Designing a minibinder against indigoidine synthase IndC

How does a small protein cover a surface that mixes oily side chains with polar backbone groups? It must shield the first from water while giving the second hydrogen-bond partners. Here that surface belongs to indigoidine synthase IndC from Pseudoalteromonas rubra.

The target sequence, possibly a single domain, is: MPHVDIHYFACPVSDIAKEAIAQTITAILSKELNCGEEVISVALCPQVPEDWQQNVYQPLITAQKDKLIKFPNY

The starting 76-residue binder is: MEEEEERSGFAFLVDDGGTSEELVEYIMNKIIEELRRRYLDAMRKSKSSTDEDRSRSFAALLILLLSNLFFRIRID

Backbone model:
């Protein structure tokens, strides 16, 4: 069951933008992975910049380098 | 004239048990392209202050997502 987490520096996101992001990702994953949209989930995970190091950079980027396909320039 | 350079903090992780990098990169590019397309379409349809606020929120999110974001796709 595909699940997508999107971590970003916290900013206002309208409900319309949230729906567009979720629908876009769900439709593409459903088609490319050949699964029903009902088994796909997408989470927006806003992070205050002060928390980025401990919540994102260390546990998800640094600790999982062998699974990254695109690295940040920082 | 100006060259496009990747300067974002964008990162992309897929935890799927060894699916080829080509498939994962293809999926990522499809997502980015479609989000950009929908952003441009939203900006084109904006004609009022209310519509402008909505379009600006979507544009700000898209720009921030491309600049400082982390995608994690987990496949069971």
């Amino acid at each position: 069951m595909p699940h997508v987490d999107i971590h970003y520096f916290a900013c206002p996101v309208s409900d319309i933008a949230k729906e567009a992001i979720a629908q876009t990702i769900t439709a593409i994953l459903s088609k490319e992975l050949n699964c029903g949209e009902e088994v796909i989930s997408v989470a927006l995970c806003p992070q205050v910049p002060e928390d980025w190091q401990q919540n994102v950079y260390q546990p998800l980027i640094t600790a999982q380098k062998d699974k990254l396909i695109k690295f940040p320039n920082y | 004239m100006e060259e496009e350079e990747e300067r974002s903090g964008f990162a992309f992780l897929v935890d799927d048990g060894g699916t080829s990098e080509e498939l994962v990169e293809y999926i990522m590019n499809k997502i980015i392209e479609e989000l950009r397309r929908r952003y441009l379409d939203a900006m084109r349809k904006s004609k009022s202050s209310t519509d402008e606020d909505r379009s600006r929120s979507f544009a700000a999110l898209l720009i921030l997502l491309l600049s400082n974001l982390f995608f994690r796709i987990r496949i069971d």

All structures here are computed, so read every binding effect as a prediction, not a measurement. Replacements are always in the binder, and each variant builds on the running best.

Q: Does the N68Q, I75F variant retain, exceed or fall short of the starting design's predicted binding?

A: It retains it. Binder Gln68 keeps target Phe9, reaches Tyr74 and hydrogen-bonds to Trp52, while binder Phe75 adds target Pro2 to its Leu33 contact. The extra contacts bring no clear benefit, and neither replacement is kept.

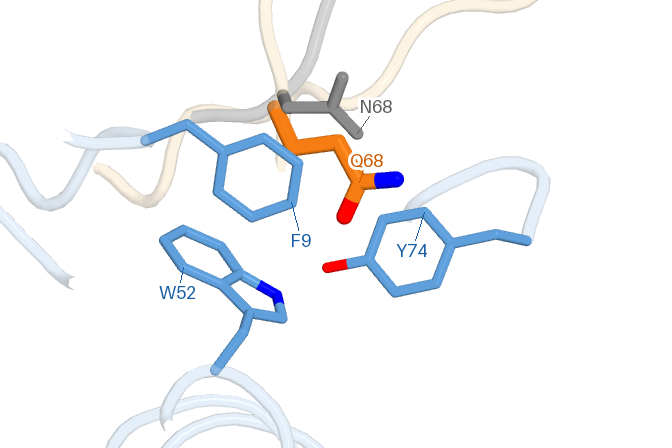
N68Q, old side chain gray and new orange, with target Phe9, Trp52 and Tyr74 in blue. Dashes in these pictures mark polar contacts in a single prediction; the text counts only contacts that most of the models share.

Q: What are F71S and R72Q likely to do to binding?

A: Likely diminish it greatly. Binder Phe71 rested on target Ile6, and binder Arg72 paired its backbone with target Asp5. The variant cannot be placed reliably and is dropped. Small, polar serine may leave a hydrophobic patch uncovered, though glutamine could contribute.

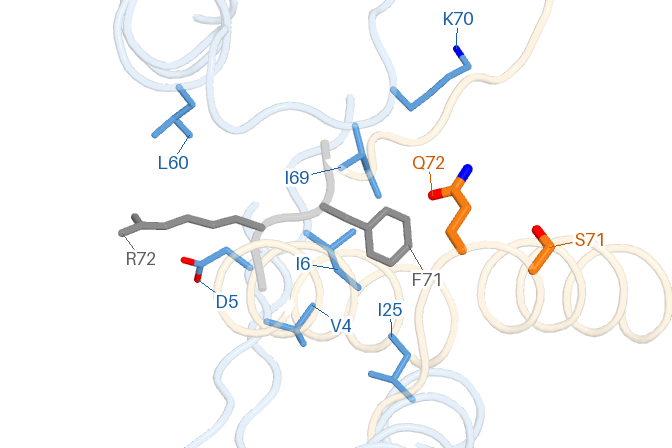
F71S and R72Q overlaid on the earlier pose, near target Asp5 and Ile6.

Q: In your opinion, do L61V, F70M and I73T push predicted affinity up or down?

A: Far down. Binder Leu61 covered target Val13 and Ile21, binder Phe70 met target His7, Val56, Leu60 and Ile61, and binder Ile73 touched target Val4. No convincing complex emerges, perhaps because three nonpolar contact sites change at once. All are discarded.

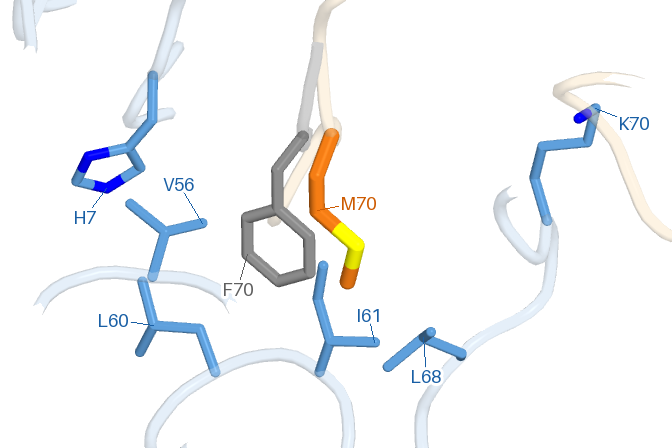
F70M among target His7, Val56, Leu60 and Ile61.

Q: Is the A11P, F12L, D76L variant predicted to be a stronger binder?

A: No, it's much weaker, with no dependable binding mode, and is dropped. Binder Ala11 lay against target Ile61 and Pro72, and binder Phe12 made backbone bonds to target Ile69 and Lys70. Proline lacks an amide hydrogen and may distort this strand, but its effect is not isolated.

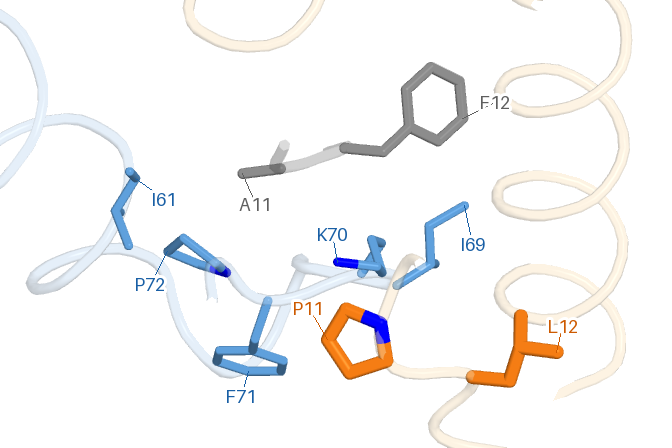
A11P and F12L overlaid on the earlier pose, near target Ile69, Lys70 and Pro72.

Q: Is the E6Q, L13I, F71L variant expected to bind more strongly than the running best?

A: No, about equally, so it is set aside. Binder Gln6 gains a backbone hydrogen bond with target Asn73, and binder Ile13 keeps leucine's partners. Binder Leu71 covers target Val4 and Ile6, suggesting that this position can do without a ring.

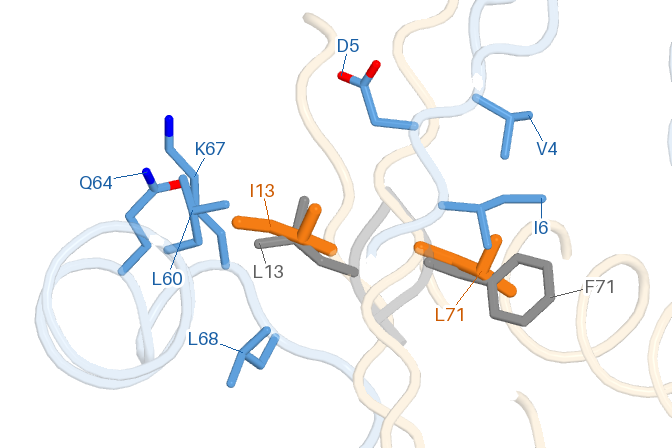
L13I and F71L with target Val4, Ile6, Gln64, Lys67 and Leu68.

Q: Does the G9W, F12L, V24Y variant retain, exceed or fall short of the running best's modelled binding?

A: It falls far short and is discarded. Binder Gly9 grazed the target's tail, while binder Phe12 and Val24 leaned on target Ile69. Without a trustworthy new arrangement, crowding by the large rings and the loss of Phe12 both remain guesses.

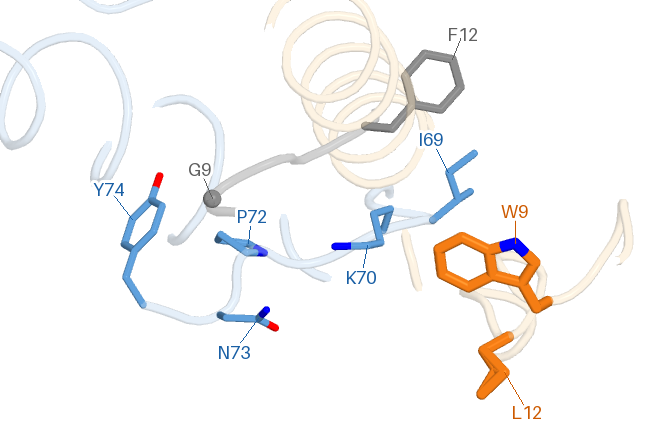
G9W and F12L overlaid on the earlier pose, near target Ile69, Pro72 and Tyr74.

Q: What are F58L, F70V and I75F likely to do to binding?

A: Likely enhance it, and all three carry forward. Binder Val70 keeps phenylalanine's contacts, including the backbone bond to target His7, and adds target Trp52. Binder Leu58 loses steady contact with target Ala17 and Ala20, while binder Phe75 gains target Pro2. Valine's preference for strands may help, but the credit cannot be divided.

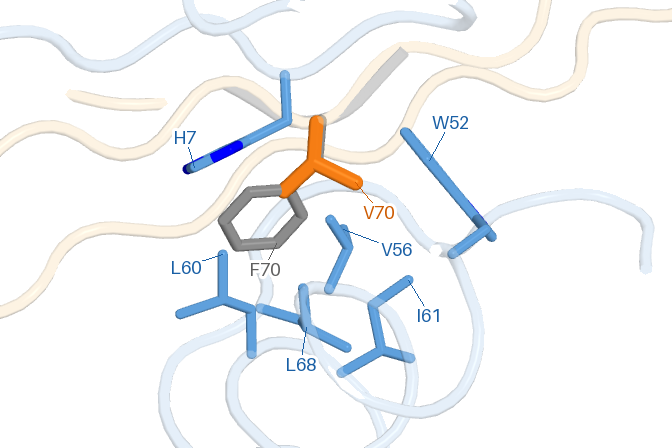
F70V among target His7, Trp52, Val56, Leu60 and Ile61.

Q: Would you say S8E and N68F push computed affinity up or down?

A: Neither direction, it seems, so both are left behind. The backbone hydrogen bond at binder position 8 moves from target Asn73 to Lys70. Binder Phe68 meets the same target aromatics as asparagine did: Phe9, Trp52 and Tyr74.

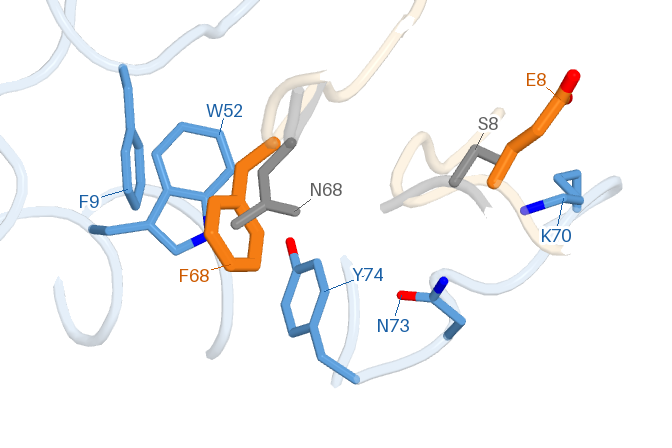
S8E and N68F with target Phe9, Trp52, Lys70, Asn73 and Tyr74.

Q: Is the V24K, D76Q variant predicted to be a stronger binder?

A: Yes, stronger, and it becomes the running best. Binder Lys24 touches target Ile69 as valine did, presumably through its hydrocarbon stem, and binder Gln76 preserves backbone pairing with target Met1. Both make the binder less negative, but the contacts do not explain the gain.

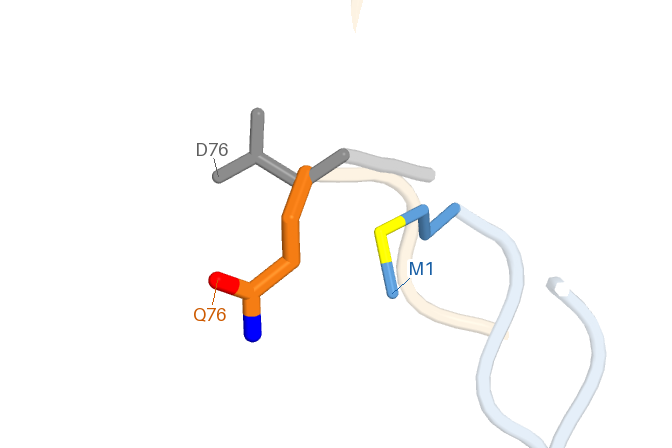
D76Q beside target Met1.

Q: Is the L23K, L69A variant expected to bind more strongly than the running best?

A: Yes, and both replacements stay. Binder position 23 only skims target Glu32 before and after, though lysine offers a complementary charge. Binder Ala69 gives up most of leucine's contact with target Ile6 and Tyr8, which binder Leu65 and Leu61 now reach. The smaller residue may let their helix settle closer.

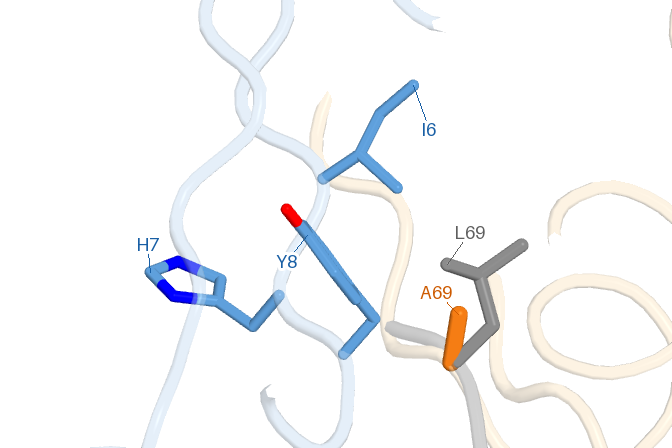
L69A beside target Ile6, His7 and Tyr8.

Q: Does the F12I, L64A variant retain, exceed or fall short of the running best's predicted binding?

A: It falls short and is dropped. Binder Ile12 preserves the backbone bonds to target Ile69 and Lys70. Binder Leu64 covered target Phe9 and Cys11, whereas alanine hardly reaches the cysteine. That lost coverage may matter, as may the missing ring at binder position 12.

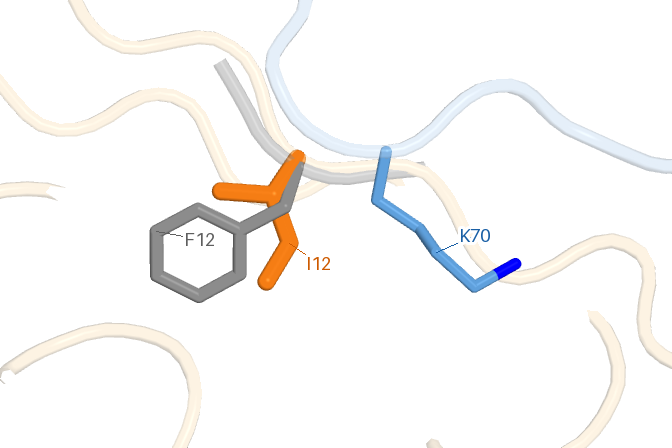
F12I beside target Lys70.

Q: What are D15A and F71M likely to do to binding?

A: Likely nothing, and neither is kept. Binder Ala15 still touches target Lys67 without aspartate's charge. Binder Met71 extends from target Ile6 to Val4 and Ile25, again suggesting that various sizeable nonpolar side chains fit here.

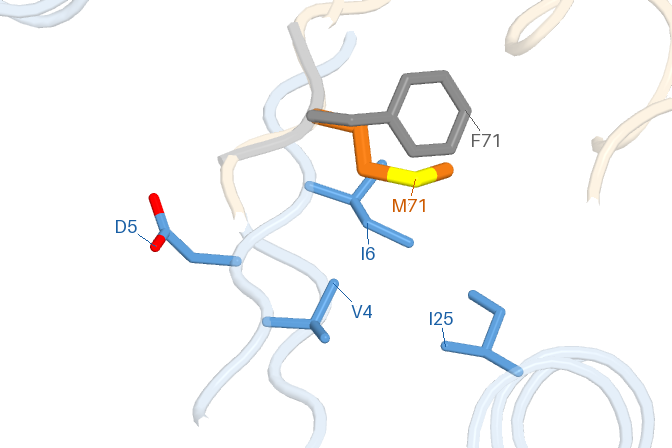
F71M with target Val4, Ile6 and Ile25.

Q: Do you think I27G and R38N push modelled affinity up or down?

A: Sharply down, so both are discarded. Binder Gly27 loses isoleucine's light contact with target Leu29, Glu32 and Leu33, and the shorter binder Asn38 loses arginine's hydrogen bond to target Thr24. Flexible glycine may also destabilize the helix carrying both.

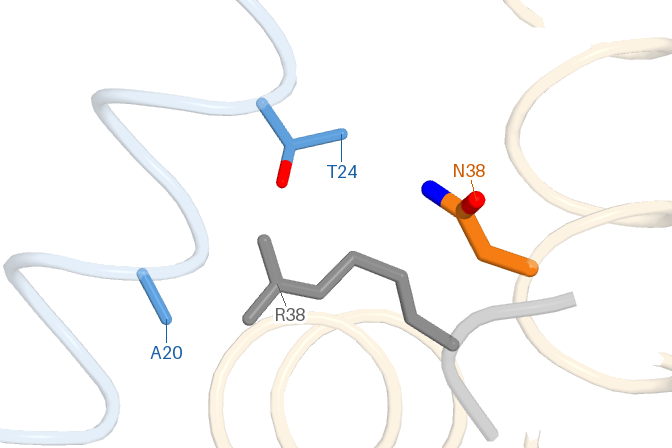
R38N near target Ala20 and Thr24.

Q: Is the E25W, R72N variant predicted to be a stronger binder?

A: No, it should bind about as well, and the running best stands. Binder Trp25 meets target Ile69 just as glutamate did. Binder Asn72 still touches target Leu60 and pairs with target Asp5, a backbone interaction that needs no arginine side chain.

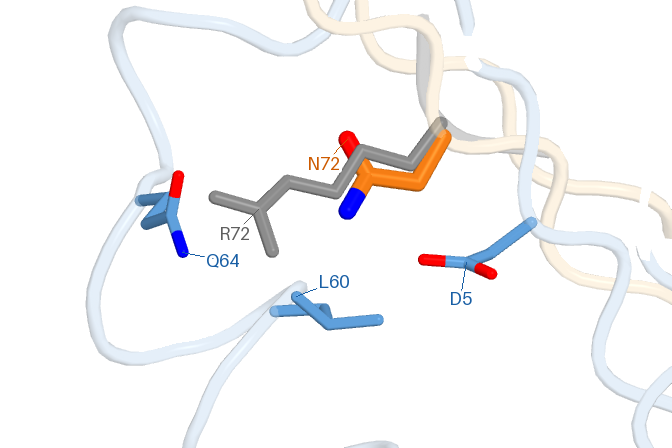
R72N with target Asp5, Leu60 and Gln64.

Q: Is the L13F, R72Q variant expected to bind more strongly than the running best?

A: No, more weakly, and it is dropped. Binder Phe13 keeps target Gln64, Lys67 and Leu68, and binder Gln72 adds a hydrogen bond to target His7. Binder Val70 loses target Leu60, but the contacts give no clear explanation.

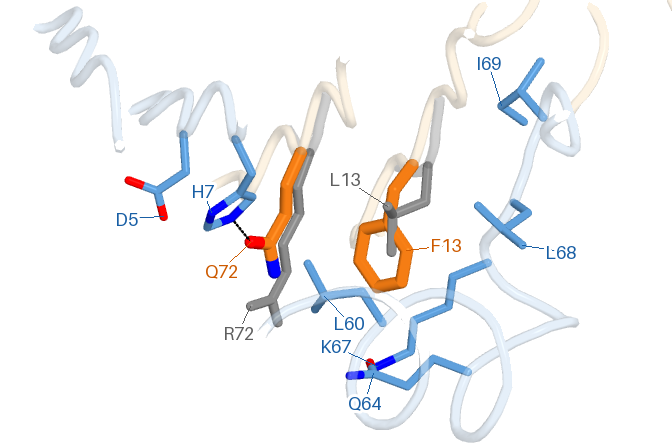
L13F and R72Q with target His7, Leu60, Gln64, Lys67 and Leu68.

Q: Does the F10V, L65I variant retain, exceed or fall short of the running best's computed binding?

A: It exceeds it, and both replacements are kept. Binder Val10 holds the backbone hydrogen bond to target Lys70 without phenylalanine's packing. Binder Ile65 meets target Ile6, Tyr8 and Ile21, as leucine did. Binder Phe12 and Leu13 regain target Ile69 and Leu60, so a subtle shift in fit may be responsible.

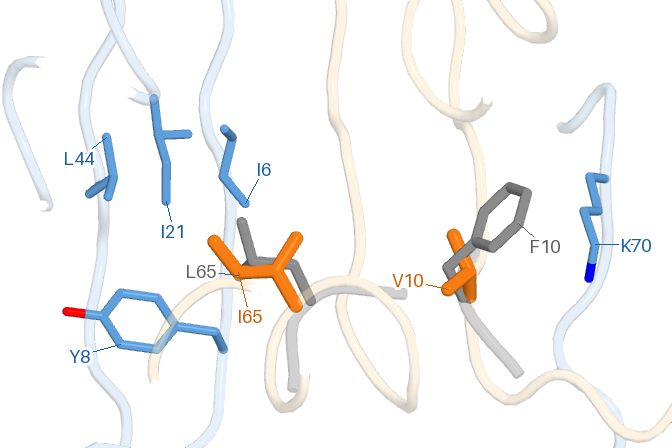
F10V and L65I with target Ile6, Tyr8, Ile21 and Lys70.

This last variant is the overall best, predicted to bind far better than the start. It carries F10V, L23K, V24K, F58L, L65I, L69A, F70V, I75F and D76Q.

Its sequence is: MEEEEERSGVAFLVDDGGTSEEKKEYIMNKIIEELRRRYLDAMRKSKSSTDEDRSRSLAALLILILSNAVFRIRFQ

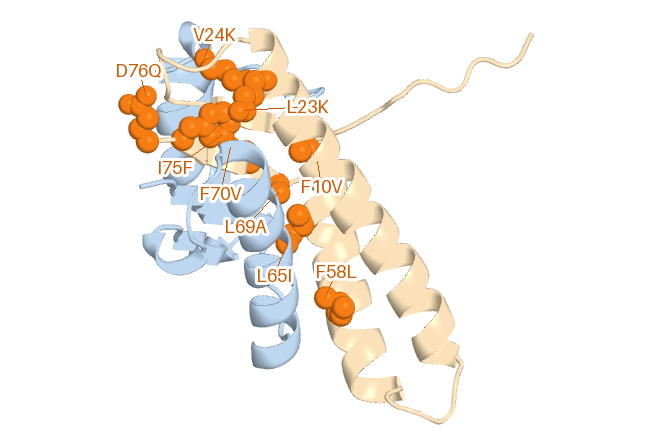
The final complex, target pale blue and binder pale orange, with changed side chains as orange spheres.

For this target, the predictions favor backbone pairing along two edges: binder positions 70, 72, 74 and 76 with target His7, Asp5, His3 and Met1, and binder positions 12 and 14 with target Lys67, Ile69 and Lys70. They also favor nonpolar coverage, with binder Val70 against target Trp52, Val56, Leu60 and Ile61, phenylalanine, leucine or methionine at binder position 71, and aliphatic binder residues at 61, 64 and 65 near a small Ala69.

On the binder, they favor keeping Phe12, Ile27 and the long hydrogen-bond donor Arg38, and avoiding proline at 11, glycine at 27 and small polar residues at 71 or 73. Because the replacements come in groups, each of these preferences is an inference.